Q: The target is a DUF469 domain-containing protein from Alteromonadales.

Target sequence: MNSVKNRRLRKKLYLDEFAMLGFEFSCTLNAKDSNDFDSLLSQLVEFVESRELSMGGGGDNTLFSAFICSDHRYKSVTDEDRAAITAWLDENTAIDNVIIGELIDANYGI

Starting nanobody, numbered sequentially: DVQLVESGGGLVQPGGSLRLSCAASESIFSYFFMAWYRQGPGEQRELVAVISSDGRTIYADSVKGRFTISRDNAKNMVYLLMSNLRPEDTAVYYCNRLSGGPWGQGTQVTVSS

Predicted structure:
Amino acid sequence: MNSVKNRRLRKKLYLDEFAMLGFEFSCTLNAKDSNDFDSLLSQLVEFVESRELSMGGGGDNTLFSAFICSDHRYKSVTDEDRAAITAWLDENTAIDNVIIGELIDANYGI
Amino acid sequence: DVQLVESGGGLVQPGGSLRLSCAASESIFSYFFMAWYRQGPGEQRELVAVISSDGRTIYADSVKGRFTISRDNAKNMVYLLMSNLRPEDTAVYYCNRLSGGPWGQGTQVTVSS
């Protein structure tokens, strides 16, 4: 049986109630040119930020991949957030082949 | 921190094949999407292929049908099988987690006639 870490240590190590969950996704972008790609990316970023989330990663006109996490330390992405991002991607006609990951610990992957 | 070591590059003629390997030092990588990137001479690094933690794959248009990404989570390995290679595939190839992190040294692939 592992010893229980005190609250200060759990906070420092992003454990238990301080864990930050996020998810990954990848997709095909059918952007016509670099301006179309930039416009599509800007729309995606705006949507992600409207939910107080952040996106890292990237891609090009054809293959895009990113991870989504909260803008706020010690906050996690929720299943509702994951569903909203998924729906946004699926509804966009320039986006195909969407692969959505499960919620995972952004620091430890579990 | 996690260490990633790429290998398997070399010199090959057009139409040839190579299999690249990526060894991860930690089993935690089995929980993440993994990707291969490449950087040609004077070019920016570009994403080539992605594999999800459960094995679903997606490819850049330039390599679709010629490259296959795979993973062996028990061995902490990611692979890129490259077939029908072309001179424009010449690059240093890197593997990494999509969220980023330290880049390895990469492995050079050179395709020349």

A: All structures and binding effects here are predicted, not measured.

Q: In the binder, Y31 in CDR1 rests on target G109 and I110, and I58 in CDR2 on target S26, C27, T28, L63 and I99. Assume Y31P and I58Y are introduced. Is binding predicted to drop?

A: Yes, and no reliable pose emerges. Proline may distort the loop, or tyrosine may crowd the target. The starting design remains the reference.

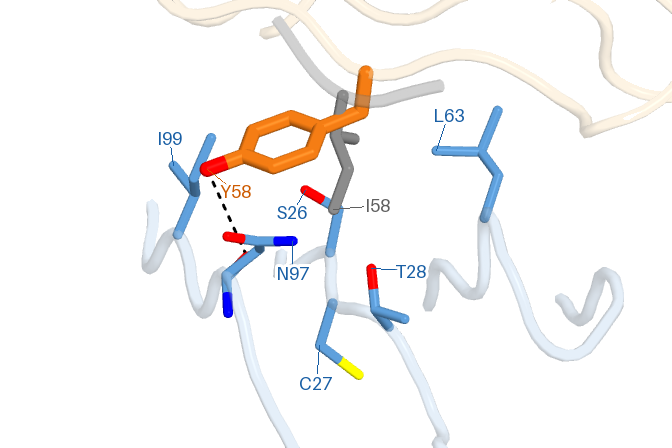
I58Y near target S26, L63 and I99, with the old side chain gray, the new orange and target residues blue. Here and below, any dashes link polar atoms that lie close in one sampled model; the text goes by what most predictions agree on, which may be fewer bonds.

Q: Binder I28 touches target Y108, and S99 in CDR3 touches target F67. Do I28H and S99M, together with Y31W, sacrifice binding strength?

A: Yes, predicted strength falls, so the reference stands. The placement is uncertain, though tryptophan may be too bulky near the target's tail.

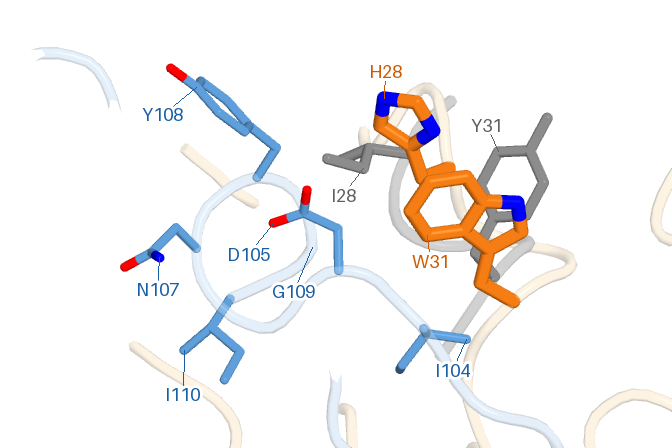
Y31W and I28H near target Y108, G109 and I110.

Q: Binder S52 grazes target I99, R56 packs there and hydrogen-bonds to target I100's backbone, and L98 meets target S65. Would S52P, R56G and L98E help or hurt?

A: Hurt, by prediction, and they are dropped. The pose is unclear, but glycine cannot supply arginine's hydrogen bond, and glutamate may be repelled by target E24.

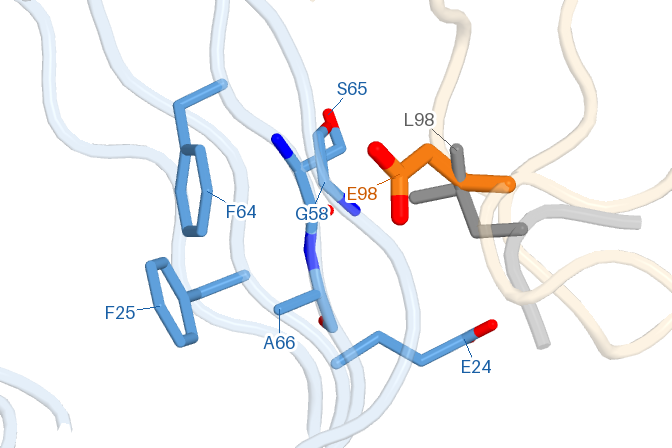
L98E overlaid on the earlier pose, near target E24, S65 and A66.

Q: In what direction, if any, would Y31K and L98I move binding? The old residues touch the target's G109 and I110, and its S65, respectively.

A: Sharply upward in the prediction, making this the reference. Binder I98 now packs on target E24, S65 and A66, while K31 brushes target E24 and I104. Isoleucine's branching may fit the strand better, and lysine may suit the acidic surroundings; their contributions can't be separated.

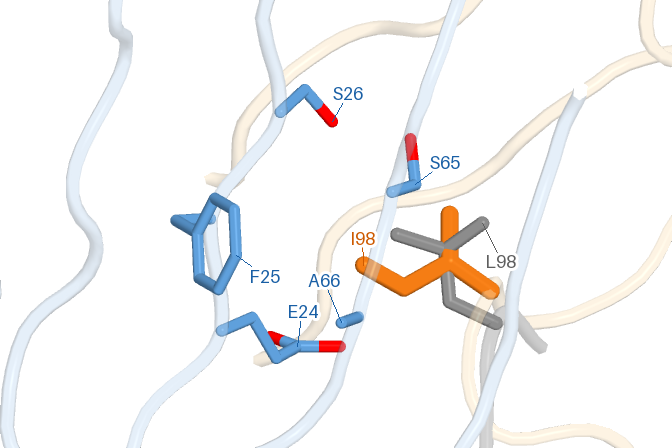
L98I near target E24, S65 and A66.

Q: Binder F33 packs on target E24, F25, I99 and G101, with a backbone hydrogen bond to E24. Binder S99 meets target F67, and binder G101 has no stable contact. With F33L, S99D and G101P, is binding predicted to drop?

A: Yes, steeply, so none is kept. No dependable pose forms. Leucine may cover less surface than the ring, and proline could constrain CDR3.

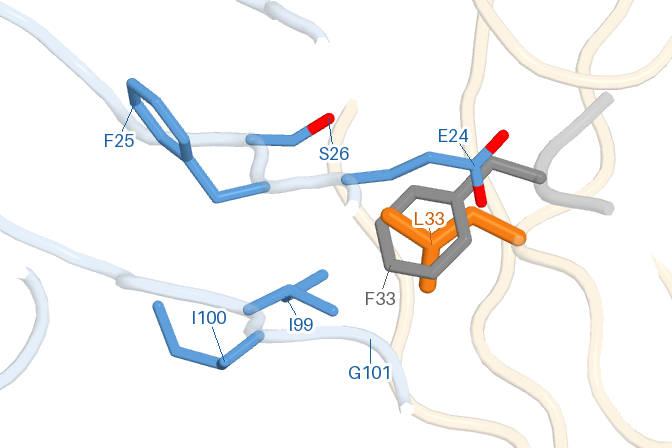
F33L near target E24, F25, I99 and G101.

Q: Binder R97 lies against target I110, with F33 and R56 placed as before. Do F33N, R56K and R97F sacrifice strength?

A: Yes, a great deal is predicted lost, and the reference holds. Binder N33 touches target I99 and bonds to target I100's backbone, but loses target E24, F25 and G101. Binder K56 loses its hydrogen bond, F97 still meets target I110, and I98 leaves target S65 and A66. Small gains elsewhere apparently cannot replace that packing.

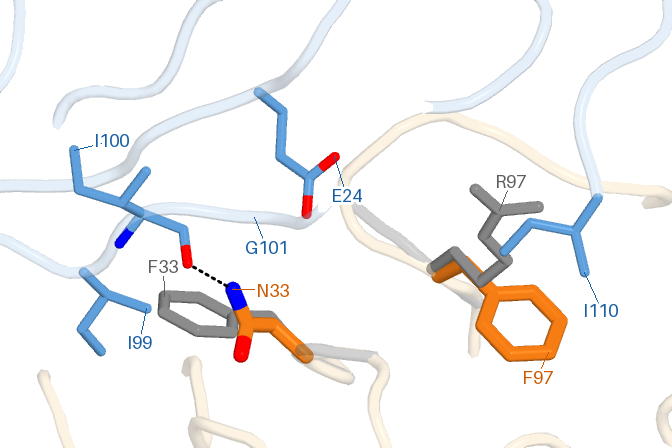
F33N and R97F near target E24, I99, I100 and I110, with the old binder overlaid on the new pose.

Q: Binder F29 skims target G109, F32 packs on target I104, and S99 on target F67. Would F29Y, F32L and S99N help or hurt?

A: They are predicted to hurt badly and are discarded. The pose is unresolved; losing F32's flat hydrophobic face is one possible cause.

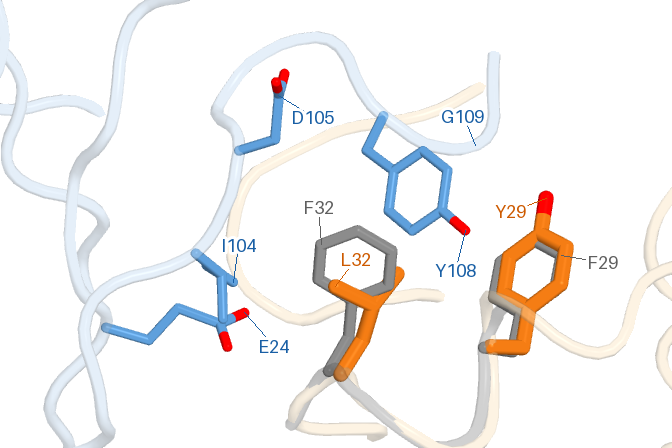
F32L and F29Y overlaid on the earlier pose, near target I104 and G109.

Q: Binder I58 now touches target S26, C27, L63, N97 and I99. Binder Y59 grazes target L63, and binder G101 remains free. Which way, if any, would I58A, Y59F and G101S move binding?

A: Upward, the prediction says, and all three enter the reference. The pose shifts: binder A58 only brushes target S26, L63 and I99, F59 brushes target T62 and L63, S101 stays free, and I98 loses target E24. The contacts don't explain the gain, though less bulk at 58 may let the binder settle.

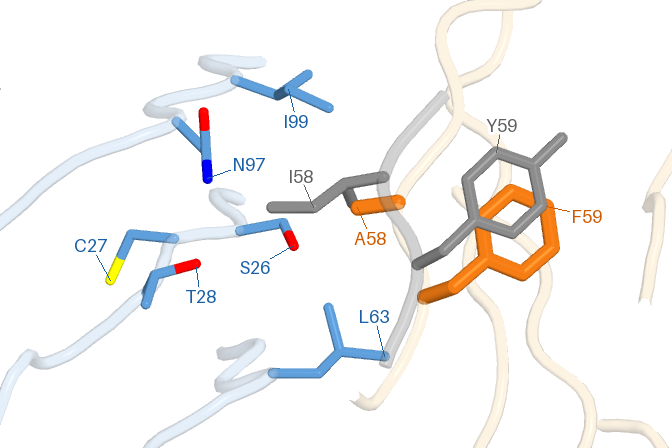
I58A and Y59F near target S26, L63 and I99.

Q: Binder K31 lightly touches target E24 and I104, F59 target T62 and L63, and S99 target F67. Assume K31Y, F59Y and S99G. Is binding predicted to drop?

A: Yes, heavily, so the reference stays. In a shifted pose, binder Y31 packs on target G56, F67 and I110 and makes a backbone bond with target G57. Binder G99's backbone bonds to target E49, and Y59 loses contact. The new contacts don't account for the decline, but losing lysine's charge may contribute.

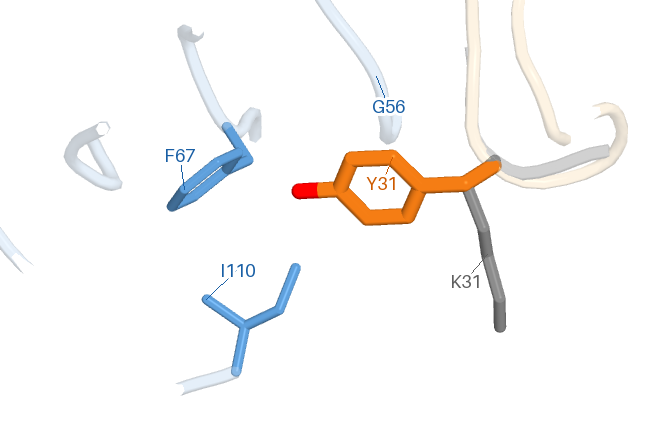
K31Y near target G56, F67 and I110, with the old binder overlaid on the new pose.

Q: Binder V50 sits on target L63, R97 now grazes target A106, and I98 covers target S65 and A66. Do V50S, R97I and I98K sacrifice strength?

A: Yes, the predicted loss is large, and they are set aside. No trustworthy pose appears. Two nonpolar packing residues become polar, which probably suits those patches poorly.

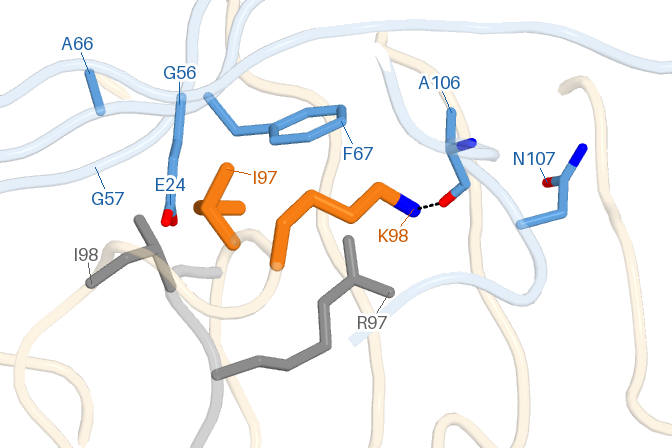
I98K and R97I near target E24, A66 and A106.

Q: Binder F32 now spans target F67, I104 and G109, while V50 and I98 keep those same contacts. Would F32E, V50T and I98F help or hurt?

A: Hurt severely, as modelled, leaving the reference unchanged. The placement is doubtful. Glutamate would put charge on a hydrophobic patch, and phenylalanine may overfill position 98.

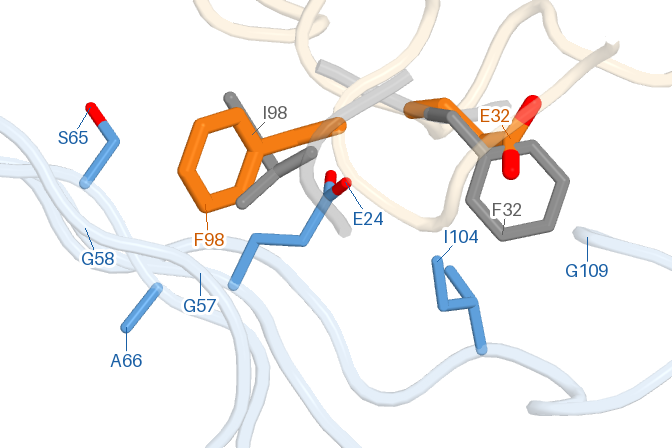
I98F and F32E near target S65, A66, I104 and G109.

Q: Where, if anywhere, would K31V, F32I and V50N move binding? The old residues lie by the target's E24, F67 and L63, respectively.

A: Far downward in the prediction, so none carries forward. No clear pose results. Removing a positive charge, an aromatic ring and a nonpolar contact could each matter.

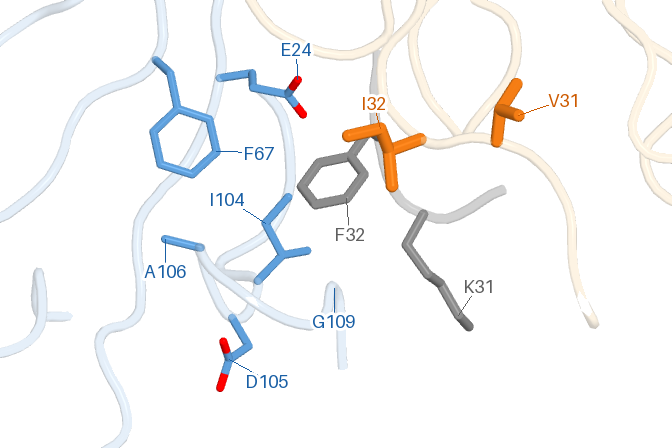
F32I and K31V overlaid on the earlier pose, near target E24, F67 and I104.

Q: Binder F33 still bridges target F25 and I99, and S52 skims the latter. With F33V and S52I, is binding predicted to drop?

A: Yes, greatly, and the reference stands. The pose is uncertain, but valine is probably too short to replace the ring.

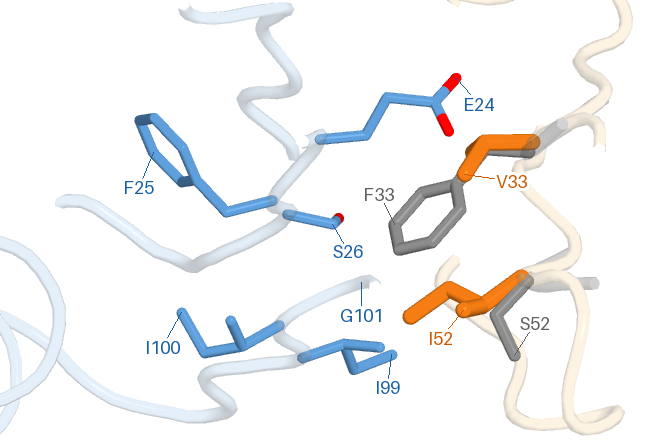
F33V and S52I overlaid on the earlier pose, near target E24, F25 and I99.

Q: Binder T57 grazes target I99, beside F33's site, and I98 rests on target S65 and A66. Do F33L, T57I and I98L sacrifice strength?

A: Yes, predicted strength falls a long way, so they are dropped. The pose shifts. Binder L33 touches target E24, I99, I100 and G101, but loses target F25 and the backbone bond. Binder L98 trades target A66 for E24 and F25, and I57 still only grazes. Shape seems to matter beyond hydrophobicity.

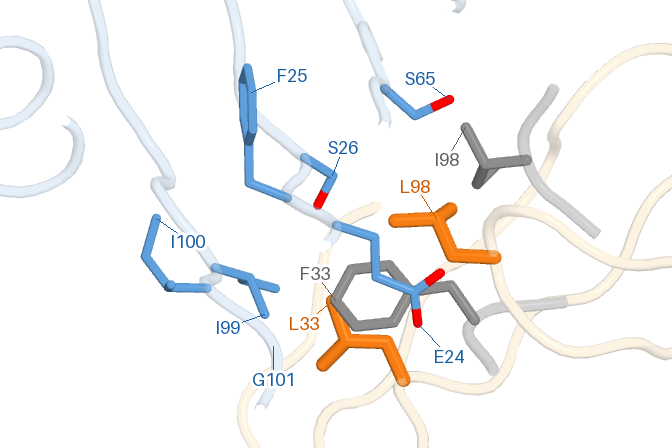
F33L and I98L near target E24, F25, S65 and I99.

Q: Binder F33 and R56 both press on target I99, and F59 brushes target T62 and L63. Would F33R, R56Y and F59L help or hurt?

A: They are expected to hurt greatly, and the reference holds. No convincing pose forms. Arginine may suit the largely nonpolar site poorly, and tyrosine may miss the bond to target I100.

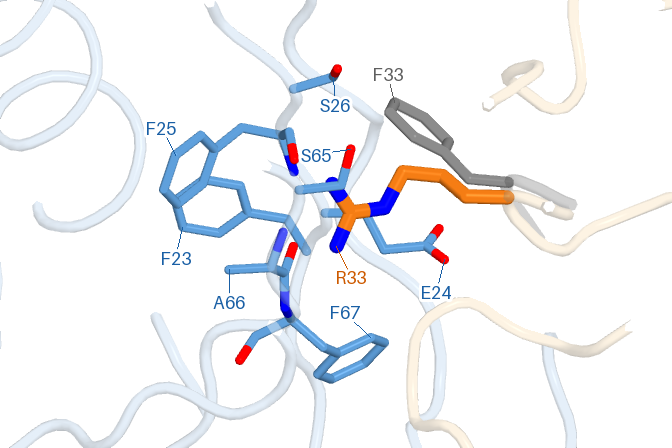
F33R overlaid on the earlier pose, near target E24, F25 and S26.

Q: Binder S30 has no lasting contact, T57 grazes target I99, and S99 grazes target F67. In what direction, if any, would S30R, T57M and S99H move binding?

A: Upward, by prediction, and all three are kept. In a shifted pose, binder R30 hydrogen-bonds to target Y108's backbone and packs on target G109 and I110. Binder H99 packs on target F67 and bonds to target A106's backbone, while M57 remains marginal. Binder K31 gains a salt bridge to target E102, packing on target I104 and a backbone bond with target G109. Together these plausibly secure the target's tail.

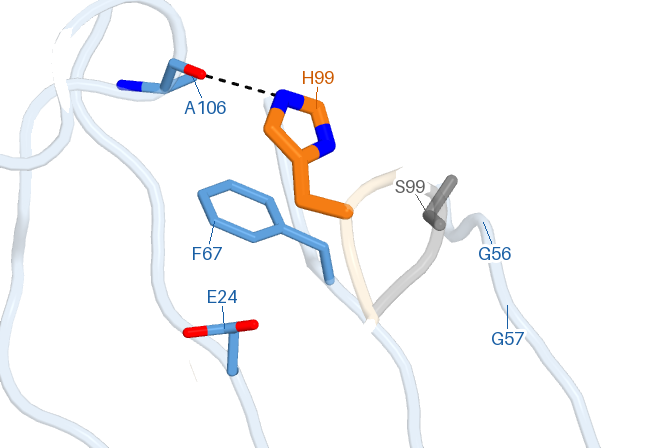
S99H near target F67 and A106.

Q: Which design is best overall?

A: That last variant, with a confidently modelled interface and far better predicted binding than the start.

Final sequence: DVQLVESGGGLVQPGGSLRLSCAASESIFRKFFMAWYRQGPGEQRELVAVISSDGRMAFADSVKGRFTISRDNAKNMVYLLMSNLRPEDTAVYYCNRIHGSPWGQGTQVTVSS

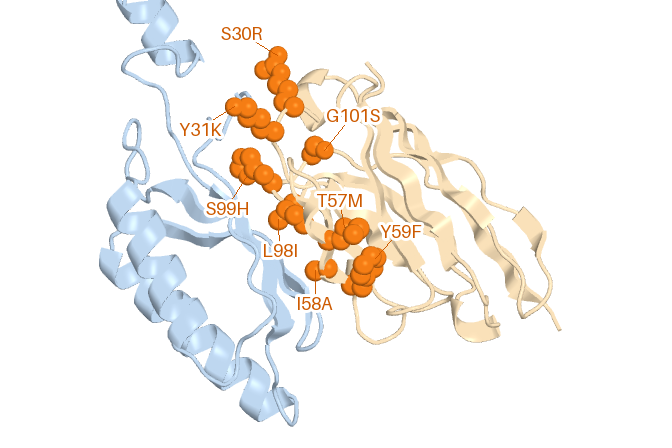
The final complex, target pale blue and binder pale orange, with side chains that differ from the start as orange spheres.

Q: What does this target want from a binder?

A: The predictions favor aromatic rings at binder 32 and 33, one over target F67 and I104, the other over target F25 and I99. They favor compact nonpolar packing from binder V50 on target L63 and I98 on target S65 and A66, and tolerate a small residue at 58. Binder R30, H99 and R56 supply hydrogen bonds to exposed target backbone, and K31 pairs with acidic target E102.

They disfavor replacing either ring, making 50 polar, removing R56, or putting charge or extra bulk at 98. Since every variant combines swaps, each single-position preference remains an inference.